Biochemist: Which surface does this 69-residue minibinder cover on ribosomal RNA small subunit methyltransferase A from Cardiobacterium?

Target: MFSAYYIKITKIPLILTGISPVAYWLAITTLNKIALIRYQYQYKIGEILLTAGFTLTFTAGFMAISFWANYDPAWWLPNHCPVSLFLRYFHPSNIHGYIMTSIRADKRLGQHFLRDNSVIDRLLAVIHPQPGEALLEIGPGLGALTLPLLRETGQLTAIEYDTRLIAPLTTRAASLGELHLIHADILDVDLGAIPPQPERWRLVGNLPYNLSSPILFHCLAARAHIADMHFMLQKEVVERITAAPGGKDYGRLSLMAQLWCDTAALFTIPPAAFAPPPKVDSAIVRLVPRTTPAWMIDDEATFAATVGRAFNQRRKMLRHTFAAWFSPAELTALDIDPTARPETLDGAAYARLANAHYHKEQHP

Starting binder: KKKKYIIITQKNNPVTIRLYFPDTGKSFKVEFDSPDDPSFLFVFPFLLFLSDFFDEFPEFEDLFLDFLD

The predicted pose of the binder on its target:
């Protein structure tokens, strides 16, 4: 048992030290042995000894890298000191979270953990996961969807921002299947670059309310890598995604999502299904990327800018909002009522408006 | 740059943690015999540190990648 620990830790590549292989291996082996003995008898002392062991190991590795790279002396400035970086991650308060089994929802991360088994079962039924499918879960949380999905498919990839959730999820997934858990911010992840790099992912997620739009647009940008999406969002956000022209919910989010995806609101979820409960109802939305856009657009950026301009001034008549681009006569020639409000135009009308503007910019 | 991912793979008892570099397909891997292995408390923070270190000092990232298989 001890040999397994020392062997795995001592496999840290020698390229990080380069100074004295024997002294390096002896130092690592000794510190790990001391830390393990102390971990048995006193939890807090074990954390301190583990931190000290990694600090010593990394400092030796940094010195070797600096020696090999013929480093600039400016690298020794206090703001660039590797010990300061090391203590950021190996400080006892940061290591403490990896040992504790109790996790509270963090309000700053927008965490509302799904706990209602009947809602979980309904969601699994609409997702209909099949063995061998490439599922990607955004924000698994405590694993309420993660574990059942993994059981159904045999493998699952998930992206989790909260470092506290990594170890518990790994432990809970033991013997259920193959879990690939990525510690990252979803907004920084290239969906086309995630192993095993399937042709297209099936996305699922209980998205934090403050990040639902950024995450949705991130996924829309990566739509070539997506077969379908099932998200839990605020009910009002789902209503905006799926809204038809003419209502208060119809806007930029409606047009941009529906341009690229078939959208459907599937069912509502009450606040009681979560811990802690959110202040509003949630709902499930399905988005399925289209092979061709819903409306013929000549330039995606121009369409996005046109829709954004319209709904920034949603209370104004179109002749006022687009006065810098079109006369009322030019709007009428595009089959657009100049006195209409933005919510009355369908996507095809916005496509005509954007395409006409694009061509005017090409042929001034 | 920010193109590094820490990936934990749980496959029955064996657990693999890796710092994955998608631009090259290379990774630095550490294996554990089980998810309850205390060495996880060393390795996960170390990989977090390496990720930030390479973001701050990208010249060392290239050197490190040259020594990976």
């Amino acid at each position: 048992m001890f040999s397994a620990y020392y062997i795995k830790i001592t496999k840290i590549p020698l390229i990080l030290t380069g100074i004295s292989p024997v002294a390096y291996w002896l130092a690592i082996t000794t510190l790990n042995k001391i830390a393990l003995i102390r971990y048995q008898y006193q939890y807090k002392i074990g954390e301190i000894l583990l931190t000290a062991g990694f600090t010593l190991t990394f400092t030796a590795g940094f010195m070797a890298i600096s020696f090999w790279a013929n480093y600039d002396p400016a690298w020794w400035l206090p703001n660039h000191c590797p010990v300061s970086l090391f203590l950021r991650y190996f400080h006892p308060s940061n290591i403490h979270g990896y040992i504790m089994t109790s996790i509270r929802a963090d309000k700053r991360l927008g965490q509302h953990f799904l706990r209602d088994n009947s809602v979980i079962d309904r969601l699994l039924a609409v997702i209909h996961p099949q063995p061998g499918e490439a599922l990607l879960e955004i924000g698994p949380g405590l694993g309420a969807l993660t574990l059942p999905l993994l059981r159904e498919t045999g493998q699952l990839t998930a992206i989790e921002y909260d470092t506290r959730l990594i170890a518990p999820l790994t432990t809970r997934a033991a013997s259920l299947g193959e879990l690939h858990l990525i510690h990252a911010d979803i907004l920084d992840v290239d969906l086309g670059a995630i192993p095993p790099q399937p042709e297209r992912w099936r996305l699922v997620g209980n998205l934090p309310y403050n990040l639902s739009s950024p995450i949705l647009f991130h996924c829309l940008a990566a739509r070539a890598h997506i077969a379908d999406m099932h998200f839990m969002l605020q009910k009002e956000v789902v209503e905006r995604i799926t809204a038809a022209p003419g209502g208060k919910d119809y806007g930029r989010l409606s047009l941009m999502a529906q341009l690229w995806c078939d959208t459907a609101a599937l069912f509502t979820i009450p606040p009681a299904a979560f811990a802690p409960p959110p202040k509003v109802d949630s709902a499930i939305v399905r988005l399925v990327p289209r092979t061709t856009p819903a409306w013929m657009i000549d330039d995606e950026a121009t369409f996005a800018a046109t829709v954004g301009r319209a709904f920034n001034q949603r209370r104004k008549m179109l002749r006022h909002t687009f006065a810098a681009w079109f006369s009322p006569a030019e709007l009428t020639a595009l089959d657009i009522d100049p006195t209409a409000r933005p919510e009355t135009l369908d996507g095809a009308a916005y496509a005509r408006l954007a395409n006409a503007h694009y061509h005017k910019e090409q042929h001034p | 740059k920010k193109k590094k991912y820490i990936i934990i793979t749980q496959k029955n008892n064996p657990v693999t943690i890796r710092l994955y570099f998608p631009d090259t397909g290379k990774s630095f891997k550490v294996e554990f015999d089980s998810p309850d292995d205390p060495s996880f408390l060393f390795v996960f923070p170390f990989l977090l540190f390496l990720s930030d270190f390479f973001d701050e000092f990208p010249e060392f990232e290239d050197l490190f990648l040259d020594f990976l298989d």

Structural biologist: Its first strand pairs with the target strand running from E178 to H183. Its first helix lies across a largely hydrophobic patch that includes target F54, Y89, F90 and Y98. All structures and outcomes here are computed, not measured.

Biochemist: Would Y5->E/F42->W count as an affinity-maturing change?

Structural biologist: No, predicted affinity erodes sharply. Binder Y5 originally rests against target I182 and V189 and hydrogen-bonds to the D190 backbone, while binder F42 meets target L50 and F54. The variant cannot be placed reliably. Charge beside hydrophobic residues or an oversized ring could be responsible.

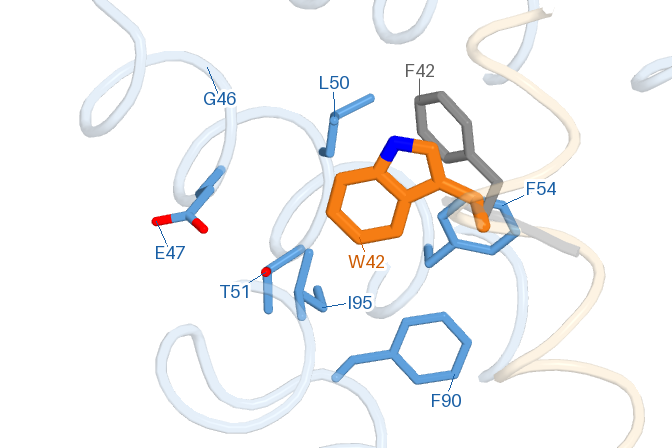
F42->W overlaid on the earlier pose, with the old side chain gray, the new one orange, and target residues including L50, F54 and F90 blue. In every panel, a dashed line is a polar contact in that particular model; the text goes by what most predictions agree on, which may be fewer bonds.

Biochemist: Is Q10->K/V15->I/R18->Y/P35->A tolerated without loss of affinity?

Structural biologist: No, much of the predicted affinity is lost. In the current lead, binder Q10, V15 and P35 gather around target T170, while binder R18 only grazes target P195. Disturbing that cluster may matter, but there is no dependable pose to show it.

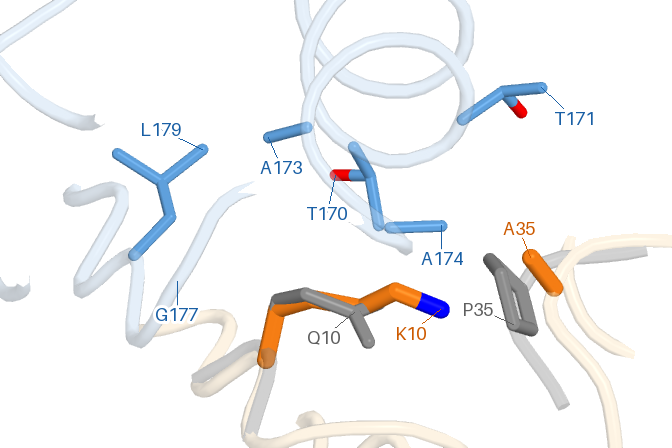
Q10->K/P35->A near target T170, T171, A174 and L179.

Biochemist: Weaker or stronger with N12->L/F42->K/F44->W/P45->E?

Structural biologist: Weaker, by prediction. The binder shifts: K42 loses the contacts with target L50 and F54, and binder E45 meets target H96 instead of Y89, F90 and Y98. Binder W44 trades target Y98 for T163, and binder L12 leans on target S175. Charges plausibly suit the aromatic patch poorly, though no substitution is isolated.

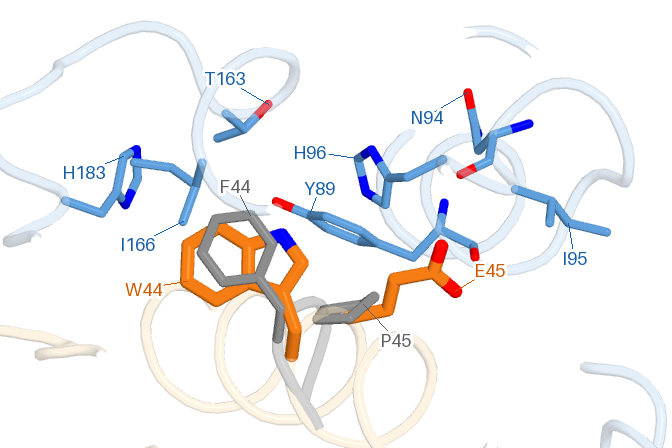
F44->W/P45->E with target Y89, H96, T163, I166 and H183.

Biochemist: Does Y20->H/F42->M/L63->V/F64->H give the target a stronger partner than the current lead?

Structural biologist: No, a far weaker one is predicted, with no trustworthy placement. Binder Y20 normally touches target P195, and binder F42 touches target L50 and F54, whereas binder L63 and F64 make no lasting contact. That casts suspicion on positions 20 and 42 without proving either responsible.

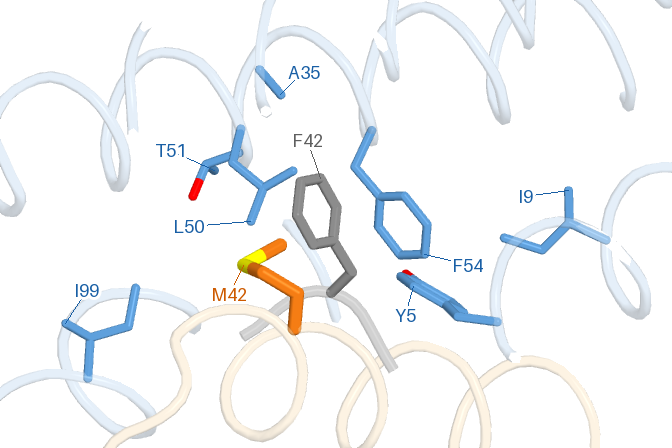
F42->M among target A35, L50, F54 and I99.

Biochemist: Which better describes K11->L/S39->A/V43->P/F49->K, a stronger binder or a weaker one?

Structural biologist: A much weaker one in the predictions, and its pose is uncertain. Leucine cannot keep binder K11's salt bridge to target E178, and lysine replaces a ring nestled among target F58, L85, F86 and Y89. Binder S39 and V43 offer little contact, but proline at 43 could distort the first helix.

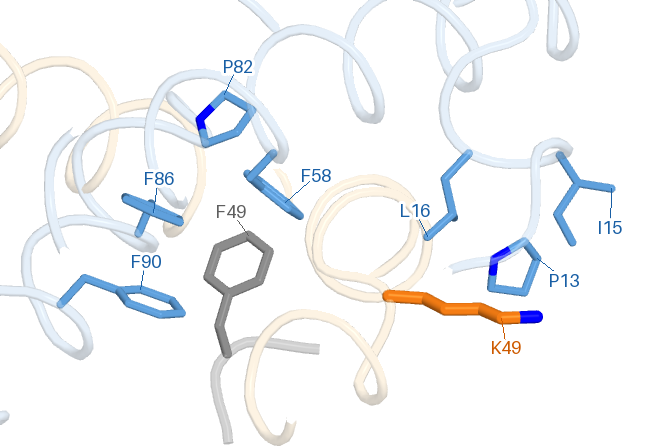
F49->K overlaid on the earlier pose, near target F58, F86 and F90.

Biochemist: Compare I6->F/F46->Y with the current lead: which binds more tightly?

Structural biologist: The current lead is expected to. Binder position 6 keeps its backbone hydrogen bond to target H183, but the ring at binder position 46 moves from target F54 and F58 to W25 and F90. As the pose shifts, binder F42 also leaves target F54. The added hydroxyl or the bulkier strand residue may upset the fit.

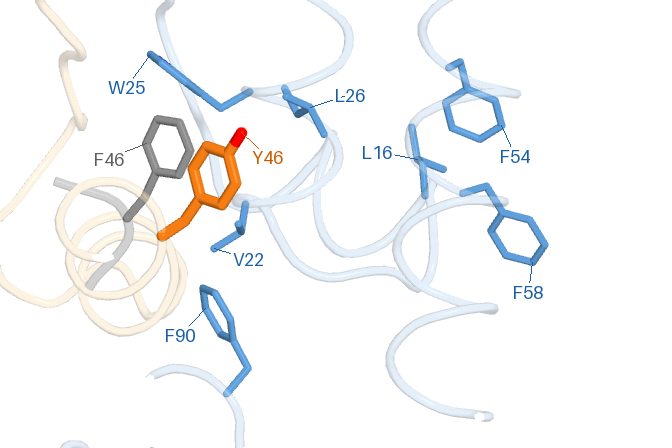
F46->Y with target W25, F54, F58 and F90.

Biochemist: Would I7->L/D52->S mature affinity?

Structural biologist: No, it erodes computed affinity. In a shifted pose, binder L7 retains target P195 but loses I182. Binder S52 still hydrogen-bonds to target Y89, yet cannot form aspartate's salt bridge with target R88. Either loss could contribute.

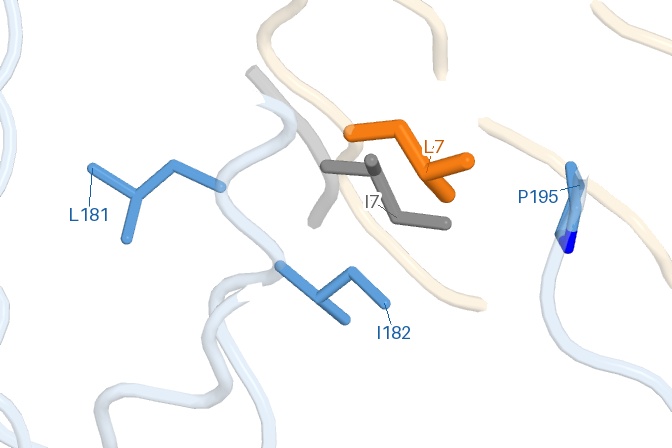
I7->L beside target L181, I182 and P195.

Biochemist: Can the binder take T9->S/Q10->K/L41->P/F44->A without losing affinity?

Structural biologist: Yes, modelled affinity is about unchanged, but the pose is different. Binder S9 and K10 now meet target E178 and S175, giving up hydrogen bonds to target H180 and L179. Binder P41 only brushes the surface, and binder A44 touches target T170. The new arrangement may compensate, so this says little about tolerance in the old one. The current lead stays.

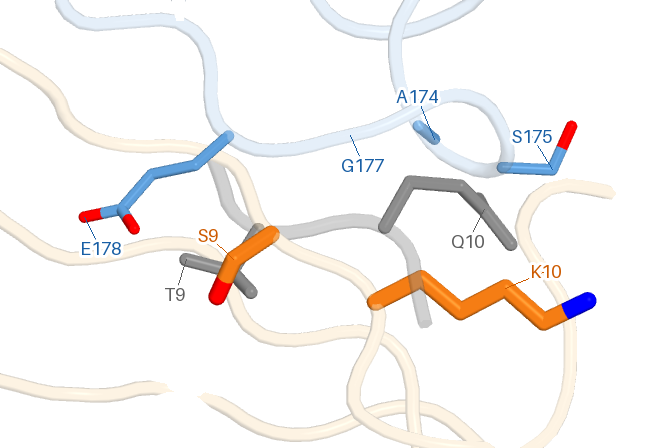
Q10->K/T9->S near target S175 and E178, with the old binder overlaid on the new pose.

Biochemist: Is the binder weaker or stronger with I8->Y/Q10->K/L41->F/F44->S?

Structural biologist: Far weaker, as computed, and without a credible pose. In the current lead, binder I8 and F44 both contact target I166, binder L41 lies against target Y98 and I99, and binder Q10 pairs with target L179. Enlarging positions 8 and 41 while making 44 small and polar may spoil that hydrophobic fit.

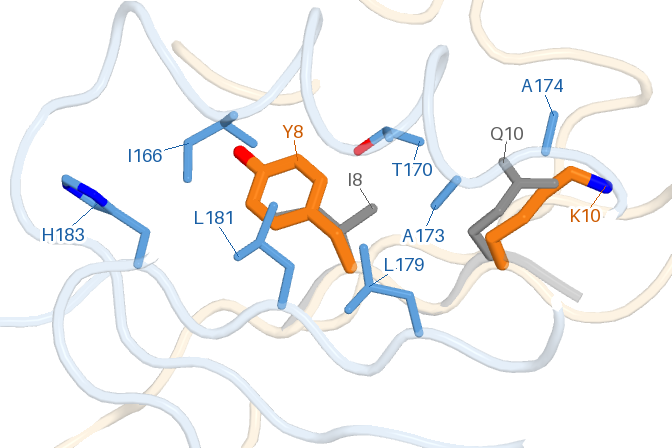
I8->Y/Q10->K overlaid on the earlier pose, near target I166, T170, L179 and L181.

Biochemist: Does the target get a stronger partner from I17->P/K29->S/S39->A/P45->S?

Structural biologist: Yes, a stronger one is predicted, and this design becomes the current lead. Among these positions, only 45 steadily touches the target, keeping target F90 while releasing Y89 and Y98. The pose shifts, and binder K2 gains a salt bridge to target D190 as binder K11 loses its bridge to target E178. Binder N12 now makes backbone hydrogen bonds with target S175 and G177. The repositioning may explain the gain, but no single substitution earns the credit.

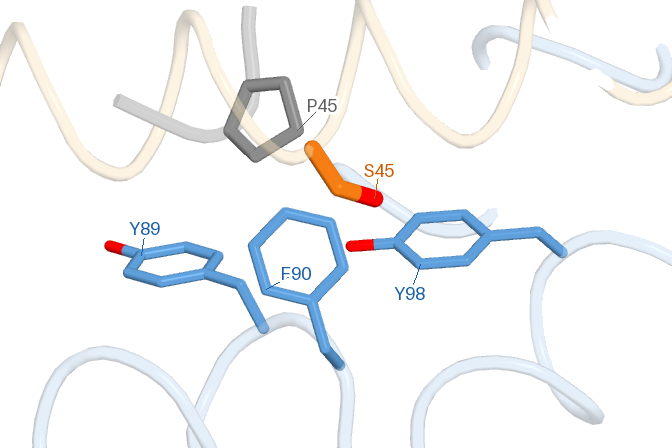
P45->S beside target Y89, F90 and Y98.

Biochemist: On that background, is T9->M/N12->K better described as stronger or weaker?

Structural biologist: Weaker, the predictions say. Binder M9 still touches target H180 but lacks threonine's hydrogen bond. Binder K12 keeps its backbone pairing with target G177 and loses that with S175, while binder I7 slips off target P195. These polar links probably help seat the strand.

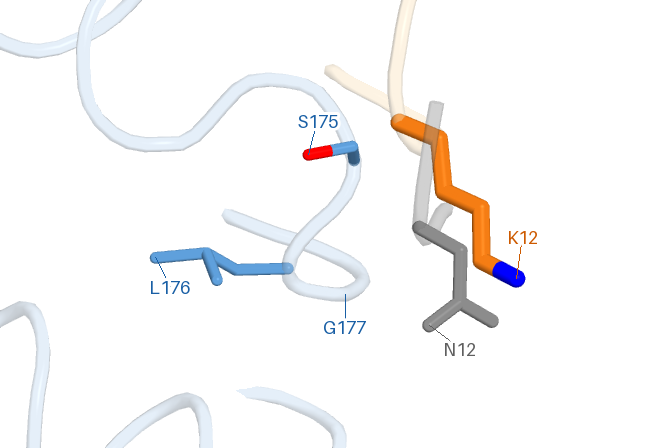
N12->K with target S175, L176 and G177.

Biochemist: Which binds more tightly, I6->G/K11->Q/Y20->K/F32->I or the current lead?

Structural biologist: The current lead, by a wide predicted margin. There, binder I6 pairs with target H183, and binder K11 and Y20 touch target E178 and P195, respectively. The variant has no reliable placement. Glycine could loosen the pairing strand, and replacing binder F32, which lacks steady target contact, might affect the fold.

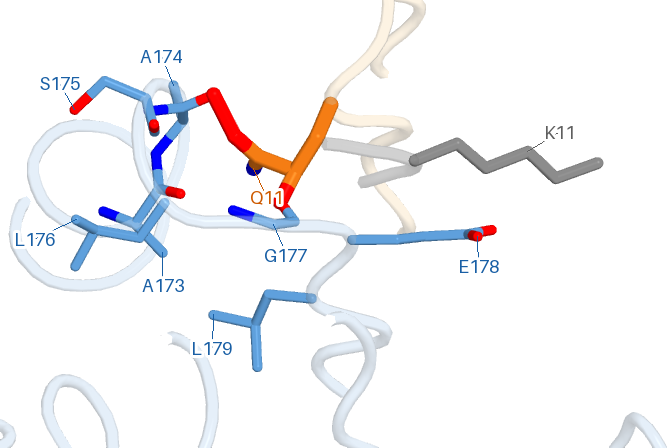
K11->Q near target S175, G177, E178 and L179.

Biochemist: Is Q10->K/F60->L an affinity-maturing change?

Structural biologist: No, modelled affinity falls steeply. Binder K10 still pairs with target L179 but loses glutamine's hydrogen bond to the target T170 backbone. The pose shifts, and binder N12 loses its backbone bonds to target S175 and G177. Binder position 60 has no stable contact before or after, so lysine is the likelier cause, though it is not isolated.

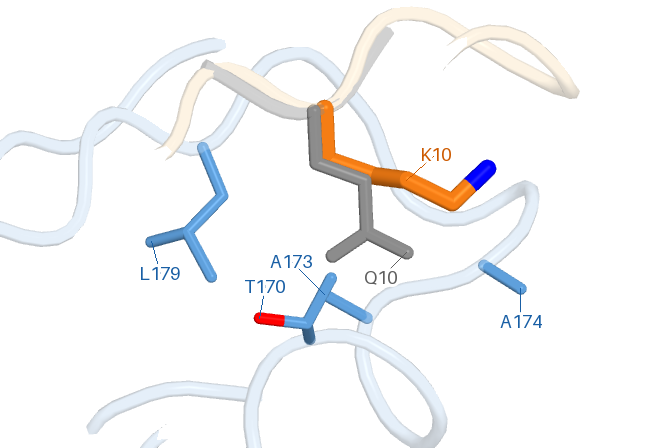
Q10->K with target T170, A173, A174 and L179.

Biochemist: Is F49->M/L63->S tolerated?

Structural biologist: Yes, with predicted affinity about the same, so the current lead stays. Binder M49 gives up target L85 and F86, and the shifted pose breaks the salt bridge from binder D52 to target R88. Binder position 63 remains unengaged. The contacts do not explain why these losses cost so little.

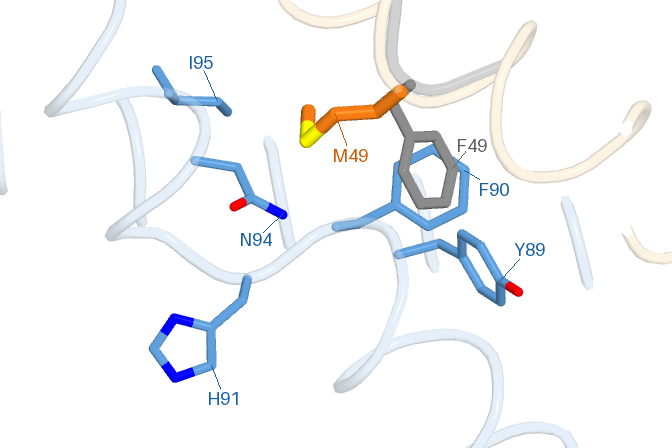
F49->M near target Y89, F90 and I95, with the old binder overlaid on the new pose.

Biochemist: Weaker or stronger with K4->R/L63->A?

Structural biologist: Stronger in the predictions, and both substitutions are kept. Neither position holds a steady target contact before or after. The pose shifts, restoring binder Y5's hydrogen bond to the target D190 backbone while binder K2 loses its salt bridge there. The effect seems indirect, and the contacts leave its cause unclear.

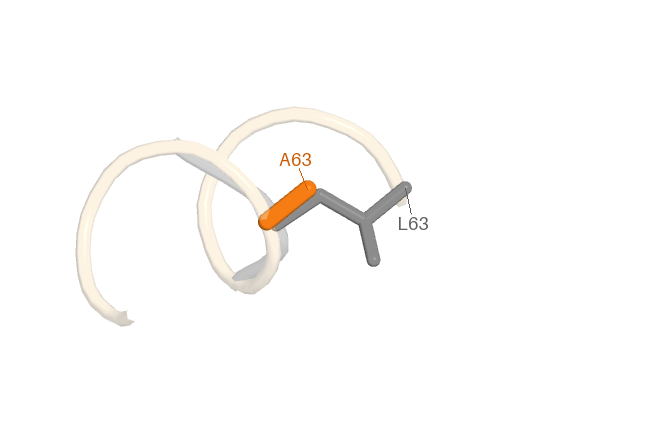
L63->A with the old binder overlaid on the new pose and no target residue close enough to draw.

Biochemist: Which design is best overall?

Structural biologist: The one carrying K4->R/I17->P/K29->S/S39->A/P45->S/L63->A. It is predicted to bind far better than the starting binder, with a confidently modelled interface.

Final binder: KKKRYIIITQKNNPVTPRLYFPDTGKSFSVEFDSPDDPAFLFVFSFLLFLSDFFDEFPEFEDAFLDFLD

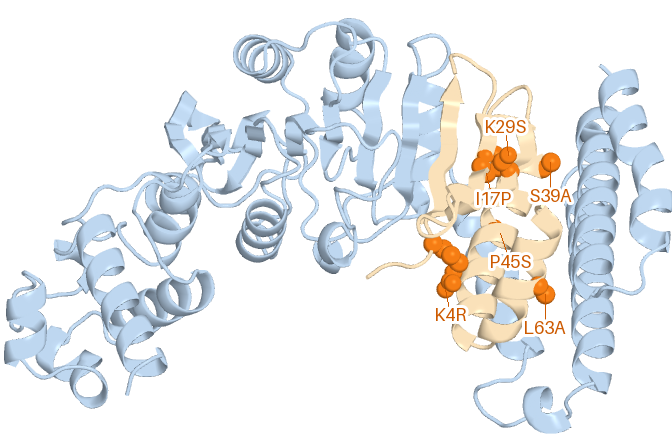
The whole final complex, with the target pale blue, the binder pale orange and side chains that differ from the start as orange spheres.

Biochemist: What does this target want from a binder?

Structural biologist: The predictions favor a strand paired with target L179, L181 and H183. Binder Y5, I7 and I8 supply hydrophobic contact, supported by Y20, while binder T9, Q10 and N12 supply neutral hydrogen-bonding groups. On the first helix, they favor hydrophobic L41, F42, F44 and F46, and accept a small serine at 45. Binder F49 sits among target L85, F86 and Y89, and binder D52 pairs with target R88, although one design loses those F49 contacts and the bridge at little cost.

They disfavor designs that put charge at binder positions 5, 20, 42, 45 or 49, or remove the hydrogen bonds around positions 9 to 12. Designs containing Q10->K fare far worse, except for one that adopts a different pose. Substitutions always come in groups here, so these preferences are inferences. The predicted gains come with keeping the pairing strand and the helix's aromatic residues intact while mostly changing positions outside the interface.